User: An aspartate on one strand of the target is met by both a histidine and an arginine from this antibody Fv. The target is a bacterial immunity protein containing an Imm33 domain.

Target sequence: MINNSDFGGFIVSNNILEGKPIRYTFRDQSSIPQLNGWNLLSIEDDEEYLSDAANFKILGADSIYEIAPVMLEIFEAPYGTDLCWLYEEGVHVGFYDLIEERETTIEEILSSAK

Starting design: VH: QVQLQESGPGLVKPSETLSLTCTVSGFTHDVYLDHWVRQAPGKGLEWLGVIDSDETTKYNTPFTSRLTISVDTSKNQFSLKLSSVTAADTAVYYCARLGLLYQIHWGQGTLVTVSS VL: EIVLTQSPDFQSVTPKEKVTITCRASQSVDRYLHWYQQKPDQSPKLLIKHIRRLASGIPSRFSGSGSGTDFTLTINSLEAEDAATYYCQQDDGGRLTFGQGTKLEIK

The two are predicted to dock like this:
């Protein structure tokens, strides 16, 4: 269920929370048990920004539903999933798979072995 | 800037307890894992254990009977106690803190020699 | 439980060559591998996290790849400053396992 706290925590860039577009989302296994492995980054998150944990928040599924509901649709994608968000006129229209180097679909994202 | 600094005695007698403290500065997030890792002279890295900010610990199997890791979050410190040491415990001891996005910060390491 | 075996243990290399170091895990699971560089008398330095993501400040000549049980660190066009010992490392819920290390020297 989309309001289920059993989803765990997503790492989200403060730039996204301040209104910048999501550019990258990827799922890495985490040793921190509160985290579900999903990361949401803005294109404005350069290497220096990424090196400081204070630039990031942990959000639950309820908060993710408000800002990026598609993350709940792809939640079960395997660890190693690595995606770029594609936009047309400011509207999210799809994903580019950074591993396979091609546009992808939610069905393919959920079924791929990474 | 995040900095980690190990402190404690550099020389410990056999059968005694090795005790080290790691002090963390410049780290302001409340979600992290704190590790101890050691390296015997000329050897590889050996993980000893981990503690989170909720004081949950995991220890490497050979050390479960001798190792205690603890944290004092109010001082931003975590500590290692290794009991009943022998010459085999001579090593450089590193502390490390793992934050979000797999950002890891290491101390510079401290050599502890176990000798009479 | 999990063993990481690196190959080779030692390699003497010429600047500007491509260098490949491998790491094999004893189990195939949803666990991701990291790579560290360590120079003499220094702390380990994270190079690659989660198989292929460069850590902050790491030059693009470093790359990581692999899946399952077989993983590779590649240095494209080796620099003299890359002489070091390299470790693969797995993190399983906070339990760390290191490979035995691969020492690179510059000819």
């Amino acid at each position: 269920m989309i309001n289920n706290s059993d989803f765990g925590g997503f790492i989200v860039s403060n730039n996204i929370l301040e209104g910048k577009p999501i550019r990258y989302t990827f799922r890495d296994q985490s040793s921190i048990p509160q985290l579900n492995g999903w990361n949401l980054l803005s294109i404005e998150d350069d290497e220096e920004y990424l090196s400081d944990a204070a630039n990031f928040k942990i959000l639950g599924a309820d908060s993710i539903y408000e800002i990026a509901p598609v993350m709940l649709e792809i939640f079960e994608a395997p660890y190693g999933t690595d995606l770029c968000w594609l936009y047309e006129e400011g509207v999210h229209v799809g994903f580019y798979d950074l591993i396979e180097e091609r546009e992808t679909t939610i069905e393919e994202i959920l079924s791929s072995a990474k | 800037q995040v900095q980690l600094q190990e402190s404690g005695p550099g020389l410990v007698k056999p059968s005694e307890t090795l005790s080290l403290t790691c002090t963390v500065s410049g780290f302001t997030h409340d979600v992290y894992l704190d590790h101890w890792v050691r390296q015997a002279p000329g050897k590889g890295l050996e993980w000893l254990g981990v503690i989170d900010s909720d004081e949950t610990t995991k220890y490497n199997t050979p050390f479960t009977s001798r190792l205690t890791i603890s944290v004092d979050t109010s001082k931003n410190q975590f500590s290692l106690k290794l009991s009943s040491v022998t010459a085999a415990d001579t090593a450089v001891y590193y502390c490390a803190r793992l934050g979000l996005l797999y950002q890891i910060h290491w101390g510079q390491g401290t050599l502890v020699t176990v000798s009479s | 439980e999990i063993v990481l075996t690196q190959s080779p243990d030692f390699q003497s290399v010429t600047p500007k060559e491509k260098v490949t170091i491998t790491c094999r895990a004893s189990q195939s699971v949803d666990r991701y591998l990291h790579w560290y560089q360590q120079k003499p008398d220094q702390s380990p330095k994270l190079l690659i996290k989660h198989i292929r993501r460069l850590a902050s400040g790491i030059p693009s000549r470093f790359s990581g790849s692999g899946s399952g049980t077989d993983f590779t660190l590649t240095i494209n066009s080796l620099e003299a400053e890359d002489a070091a010992t390299y470790y693969c490392q797995q993190d399983d819920g906070g339990r760390l396992t290191f490979g035995q290390g691969t020492k690179l020297e510059i000819k």

How do they fit together?

Advisor: That aspartate is target Asp28, contacted by VL His50 and VL Arg53. VH covers a hydrophobic patch around target Ile11, Phe56 and Ile58. Numbering is sequential along each chain, not by an antibody scheme. All structures and binding effects here are computed estimates, presumably reasonable but not measured.

User: The starting design is the current lead. Is binding lower or higher after changing VL arginine 52 to lysine?

Advisor: Lower, by prediction. The arginine rests against target Ile99, while the lysine variant has no reliable pose. Positive charge alone is apparently not enough here.

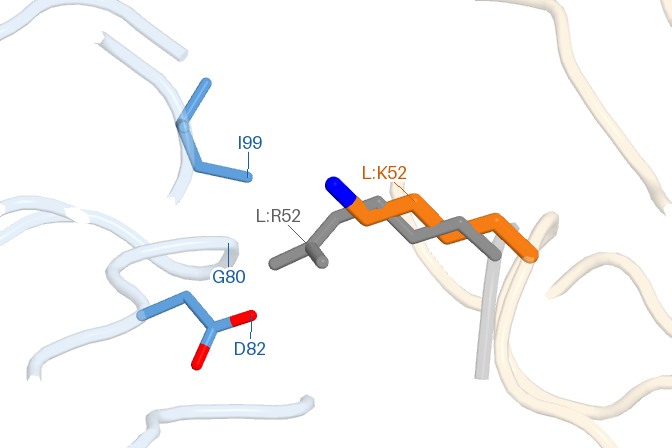
VL arginine 52 to lysine, old side chain gray and new orange, with target Gly80, Asp82 and Ile99 in blue. Here and below, any dashes link polar atoms that lie close in one sampled model; a bond that most other predictions lack is treated as absent in the text.

User: Is the variant with VH valine 31 to glutamine and VH leucine 101 to valine worse than the current lead?

Advisor: Yes, it is predicted to be worse. VH Val31 contacts target Ile32 and Ile58, and VH Leu101 contacts target Ile11, Asn39 and Phe56. The variant's placement is uncertain. Added polarity or shorter reach could spoil this packing, but the trial cannot separate them.

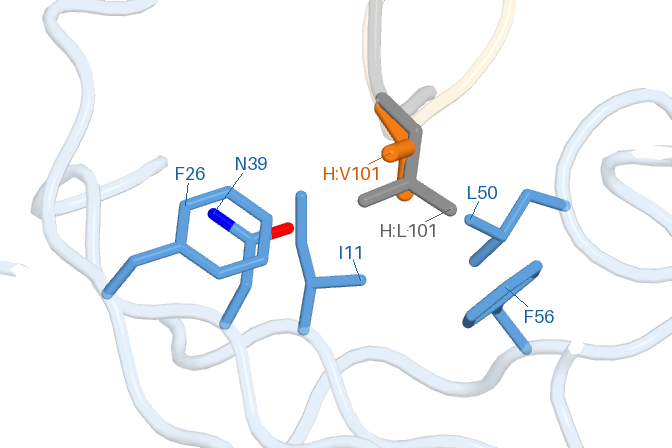
VH leucine 101 to valine, with target Ile11, Asn39 and Phe56.

User: Does VL aspartate 92 to tyrosine reduce binding?

Advisor: Yes, predicted binding falls. The aspartate has no consistent target contact and the variant cannot be placed reliably, so the contacts leave this unexplained.

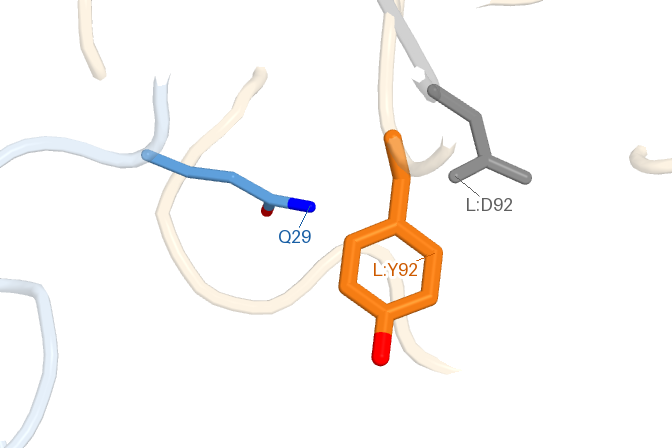
VL aspartate 92 to tyrosine, overlaid on the earlier pose, with target Gln29.

User: Is VH histidine 29 to tryptophan predicted to improve on the current lead?

Advisor: No, it is a step backward. The histidine lies against target Ala53. A larger ring may fit poorly there, though no dependable structure confirms it.

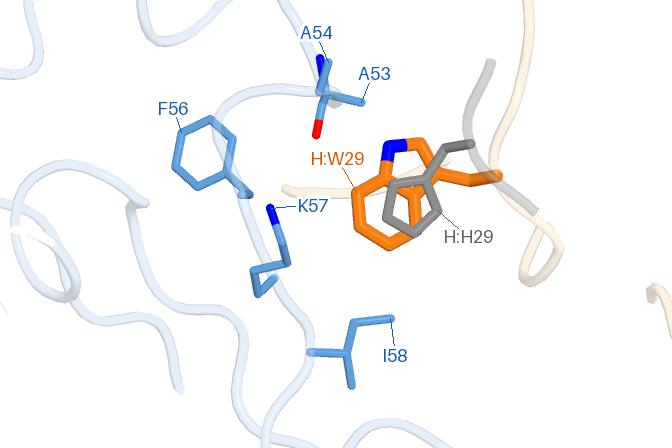
VH histidine 29 to tryptophan, with target Ala53, Phe56 and Ile58.

User: Is binding lower or higher after VL aspartate 30 to tyrosine plus VL glycine 94 to glutamate?

Advisor: It is predicted to be lower. The original residues only graze target Gln29 and Ser31, respectively, and the new contacts are unresolved. Neither substitution can be blamed alone.

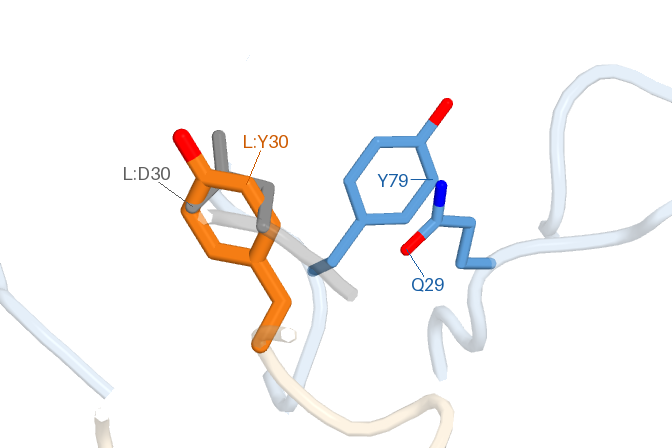
VL aspartate 30 to tyrosine, overlaid on the earlier pose, with target Gln29 and Tyr79.

User: Is the VH leucine 33 to aspartate variant a worse binder?

Advisor: Yes, by prediction. The leucine sits against target Ser31 and Ile32, and the variant has no clear pose. A charge beside that isoleucine probably costs hydrophobic contact.

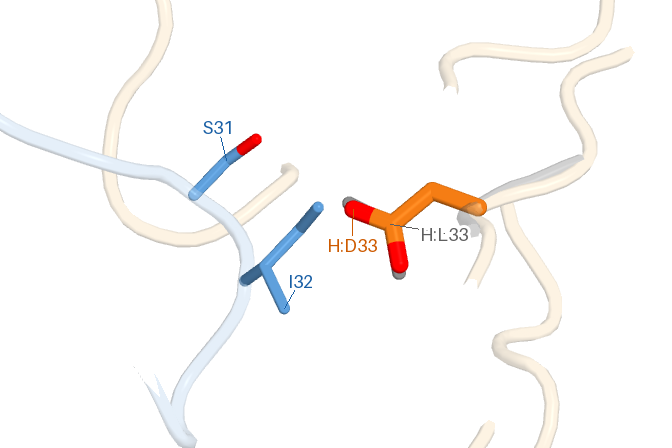
VH leucine 33 to aspartate, overlaid on the earlier pose, with target Ser31 and Ile32.

User: Does VL aspartate 30 to glutamine reduce binding?

Advisor: Yes, computed binding drops. The aspartate only brushes target Gln29, and its replacement's position is uncertain. Shortness or negative charge may matter, which would also fit the tyrosine trial here.

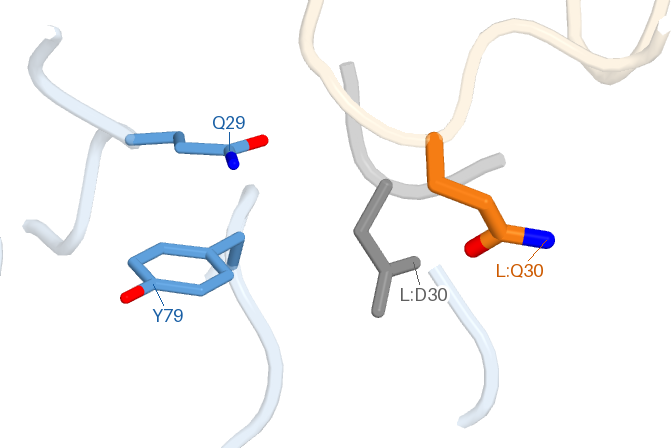
VL aspartate 30 to glutamine, with target Gln29 and Tyr79.

User: Is VL glycine 93 to aspartate expected to be an improvement?

Advisor: No, it ranks worse. The glycine scarcely reaches target Ser31, and the variant gives no trustworthy structure, so the cause is unclear.

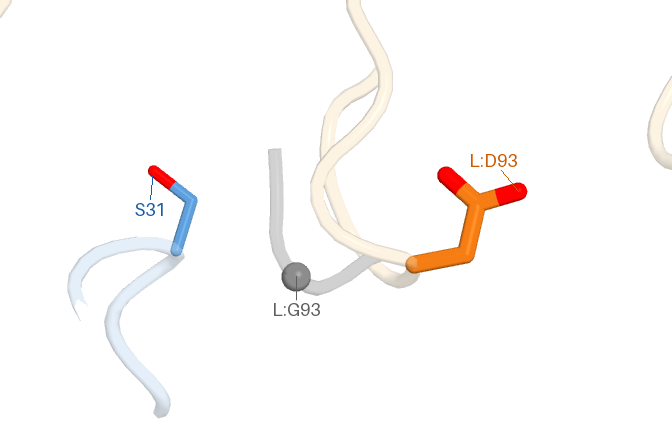
VL glycine 93 to aspartate, with target Ser31.

User: Is binding lower or higher after VL tyrosine 32 to tryptophan?

Advisor: Neither; the prediction is essentially the same. The tyrosine leans on target Gln29. Tryptophan hydrogen-bonds to it and spreads over target Ser30 and Ser31, but VL Arg53 stops packing against target Asp28. Gains and losses may cancel, and tyrosine stays.

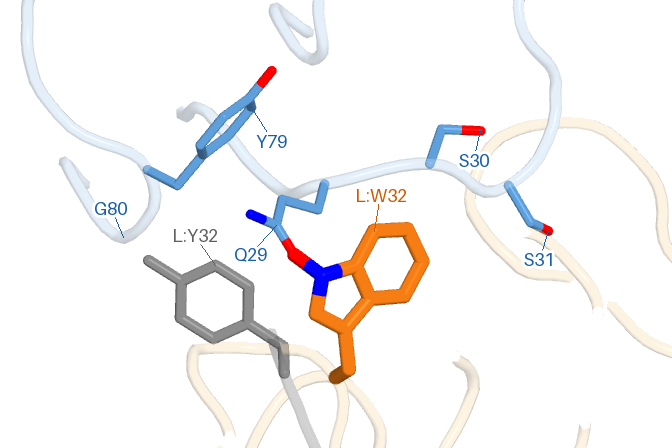
VL tyrosine 32 to tryptophan, with target Gln29, Ser30 and Ser31.

User: Is VH histidine 29 to phenylalanine worse than the current lead?

Advisor: Yes, predicted binding is weaker. Whether the contact with target Ala53 survives is unclear. Since tryptophan also loses, this spot may prefer histidine's smaller, more polar ring.

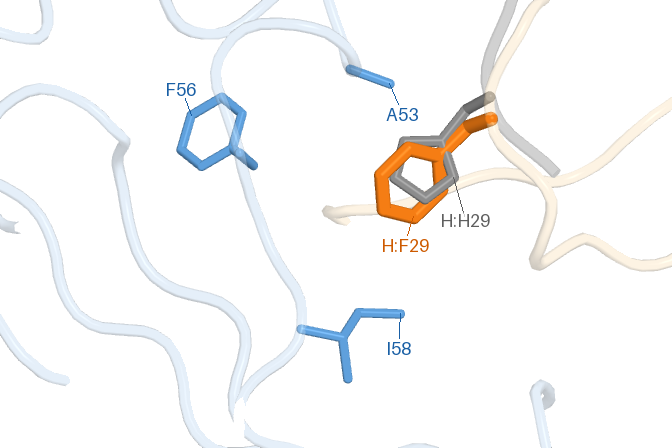
VH histidine 29 to phenylalanine, with target Ala53, Phe56 and Ile58.

User: Does VH leucine 101 to tyrosine with VL glycine 94 to valine reduce binding?

Advisor: Yes, modelled binding decreases. The leucine nestles against target Ile11, Asn39 and Phe56, while the glycine skims target Ser31. No convincing pose emerges for the variant. Leucine may fit better than valine or tyrosine, but both trials include another substitution.

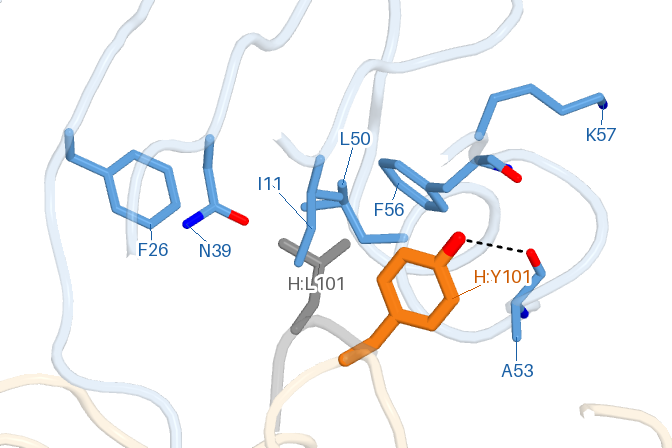
VH leucine 101 to tyrosine, with target Ile11, Asn39 and Phe56.

User: Is VL glycine 93 to asparagine predicted to be an improvement?

Advisor: Yes, and it becomes the current lead. Glycine grazes target Ser31, and asparagine also grazes target Ser30. Such faint contacts do not explain the gain.

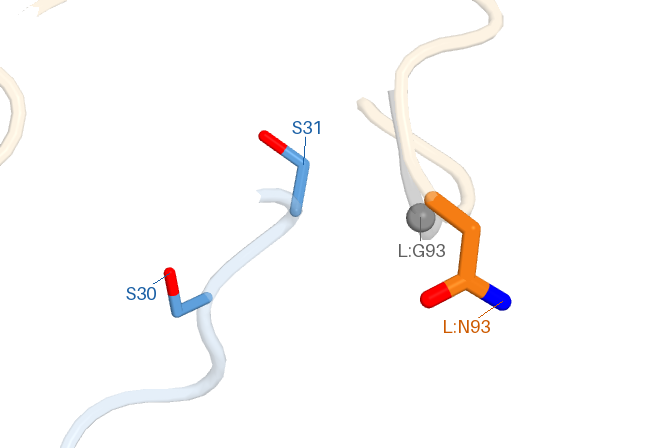
VL glycine 93 to asparagine, with target Ser30 and Ser31.

User: Is binding lower or higher after VL asparagine 93 to tyrosine?

Advisor: Neither; predicted binding is about level. In place of those faint contacts, tyrosine hydrogen-bonds to target Gln29 and lies against target Pro33. VL Arg31 gains a hydrogen bond to the target Tyr79 backbone, as does VL Tyr32 to target Gln29. Extra contacts need not improve a design, and asparagine stays.

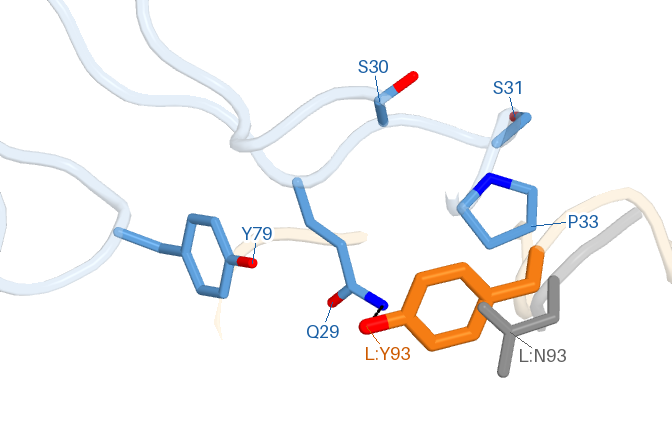
VL asparagine 93 to tyrosine, with target Gln29, Pro33 and Tyr79.

User: Is the VL arginine 31 to asparagine variant worse at binding?

Advisor: No, it is predicted to be better, and joins VL Asn93 in the current lead. Arginine lies across target Gln29, Tyr79 and Gly80. Asparagine instead hydrogen-bonds to target Asp28 and the target Gln29 backbone. VL Asp30 now packs against target Gln29, while VL Tyr32 meets target Ser30 and hydrogen-bonds to the target Ser31 backbone. The short amide plausibly lets this binder loop settle closer.

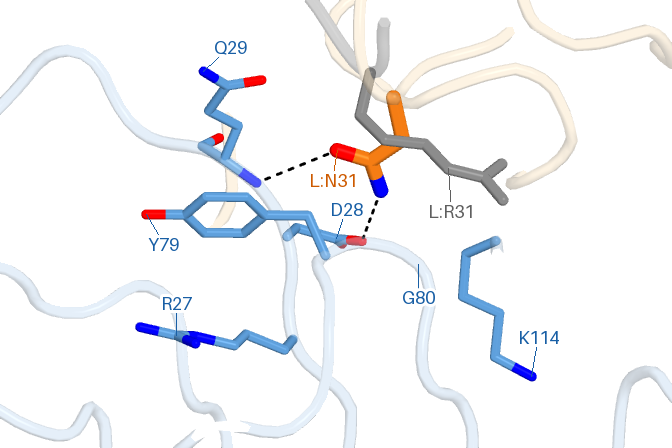
VL arginine 31 to asparagine, with target Asp28, Gln29, Tyr79 and Gly80.

User: Does returning VL asparagine 93 to glycine reduce binding?

Advisor: No, predicted binding holds. Either residue just brushes target Ser31, though VH His29 loses its packing against target Ala53 and VH Gln103 its hydrogen bond to that residue's backbone. The asparagine seems dispensable in this background, but the current lead is unchanged.

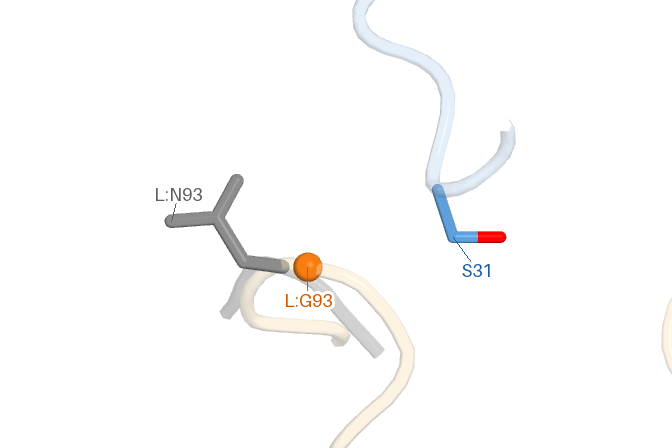
VL asparagine 93 to glycine, with target Ser31.

User: Is VL aspartate 30 to serine with VL aspartate 91 to asparagine predicted to be an improvement?

Advisor: No, it is a large step backward. VL Asp30 rests on target Gln29 and VL Asp91 hydrogen-bonds to target Ser31, whereas the variant has no settled pose. Removing both charges may loosen the hold on this target loop, but their shares are unknown.

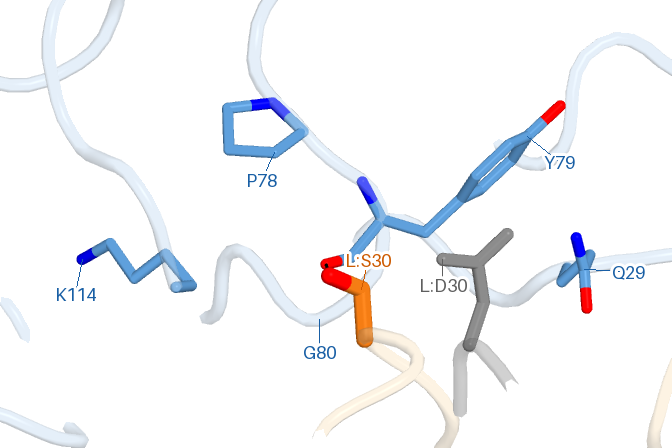
VL aspartate 30 to serine, with target Gln29, Tyr79 and Lys114.

User: Is binding lower or higher after VL serine 56 to tyrosine?

Advisor: Neither; it is computed to be similar, so serine stays. Serine lightly touches target Glu47 and Ser51. Tyrosine packs against both and target Glu48, but the VL Gly57 backbone loses its hydrogen bond to target Glu47, perhaps an even trade.

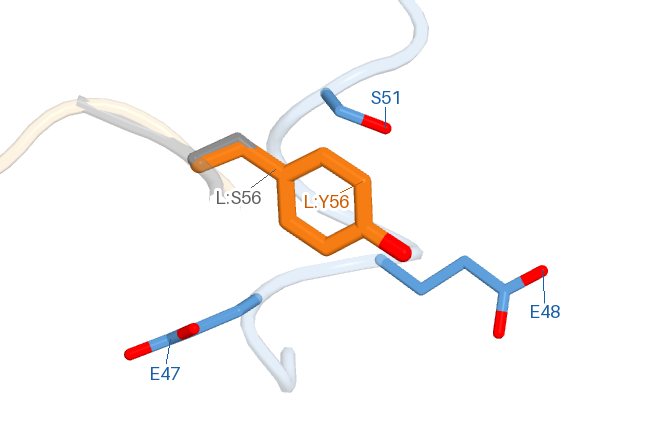
VL serine 56 to tyrosine, with target Glu47, Glu48 and Ser51.

User: Is the variant with VL tyrosine 32 to serine and VL asparagine 93 to glycine worse than the current lead?

Advisor: No, it is predicted to be far better, and both substitutions are kept. Tyrosine covers target Gln29 through Ser31, while serine contacts only Gln29. VL position 93 still just grazes target Ser31. VL His50 gains a hydrogen bond to target Asp28. However, VH Gln103 loses its bond to the target Ala53 backbone, and VL Arg52 loses its bond to the target Gly80 backbone and its salt bridge to target Asp82.

Glycine alone is neutral on the same lead, so serine probably drives the gain, possibly in concert with it. Its small size may ease hydrogen bonding around target Asp28.

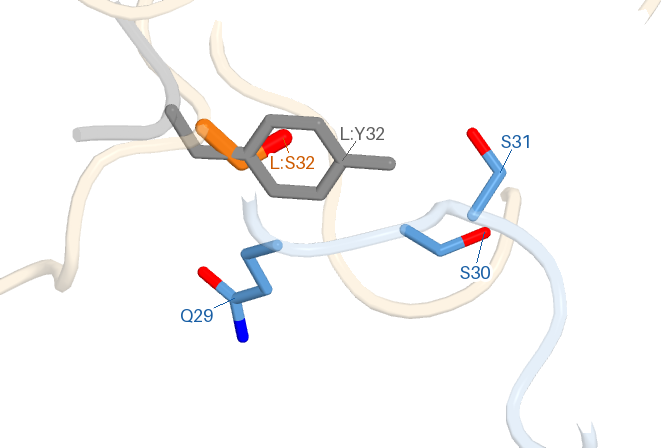
VL tyrosine 32 to serine, with target Gln29, Ser30 and Ser31.

User: Which design is best overall?

Advisor: The one carrying VL arginine 31 to asparagine and VL tyrosine 32 to serine, with VL Gly93 restored and VH unchanged. It is predicted to bind far better than the start, with a confidently modelled interface.

Final design: VH: QVQLQESGPGLVKPSETLSLTCTVSGFTHDVYLDHWVRQAPGKGLEWLGVIDSDETTKYNTPFTSRLTISVDTSKNQFSLKLSSVTAADTAVYYCARLGLLYQIHWGQGTLVTVSS VL: EIVLTQSPDFQSVTPKEKVTITCRASQSVDNSLHWYQQKPDQSPKLLIKHIRRLASGIPSRFSGSGSGTDFTLTINSLEAEDAATYYCQQDDGGRLTFGQGTKLEIK

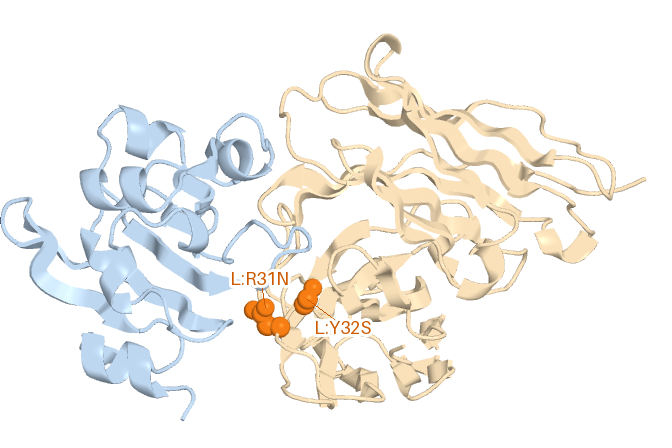
The whole final complex, target pale blue and binder pale orange, with side chains that differ from the start as orange spheres.

User: What does this target want from a binder?

Advisor: Around target Asp28 and Gln29, the predictions favor compact polar side chains: VL Asn31 and His50 for hydrogen bonds, with VL Asp30 and Ser32 alongside. VL Arg53 supplies salt bridges to target Asp28 and Asp82, VL Arg52 reaches target Ile99, and VL Asp91 hydrogen-bonds to target Ser31.

Over target Ile11, Ile32, Phe56 and Ile58, they favor keeping the aliphatic VH Val31, Leu33, Leu100 and Leu101, with VH His29 nearby. VH Gln103, VL Ser56 and VL Gly57 hydrogen-bond to the target helix. Several of these roles rest on modelled contacts alone.

The predictions discourage larger rings at VH 29, aspartate at VH 33 or VL 93, lysine at VL 52, and the tested replacements of VL Asp30 and Asp92. Added aromatic bulk at VL 32, 56 or 93 makes new contacts without improving predicted binding.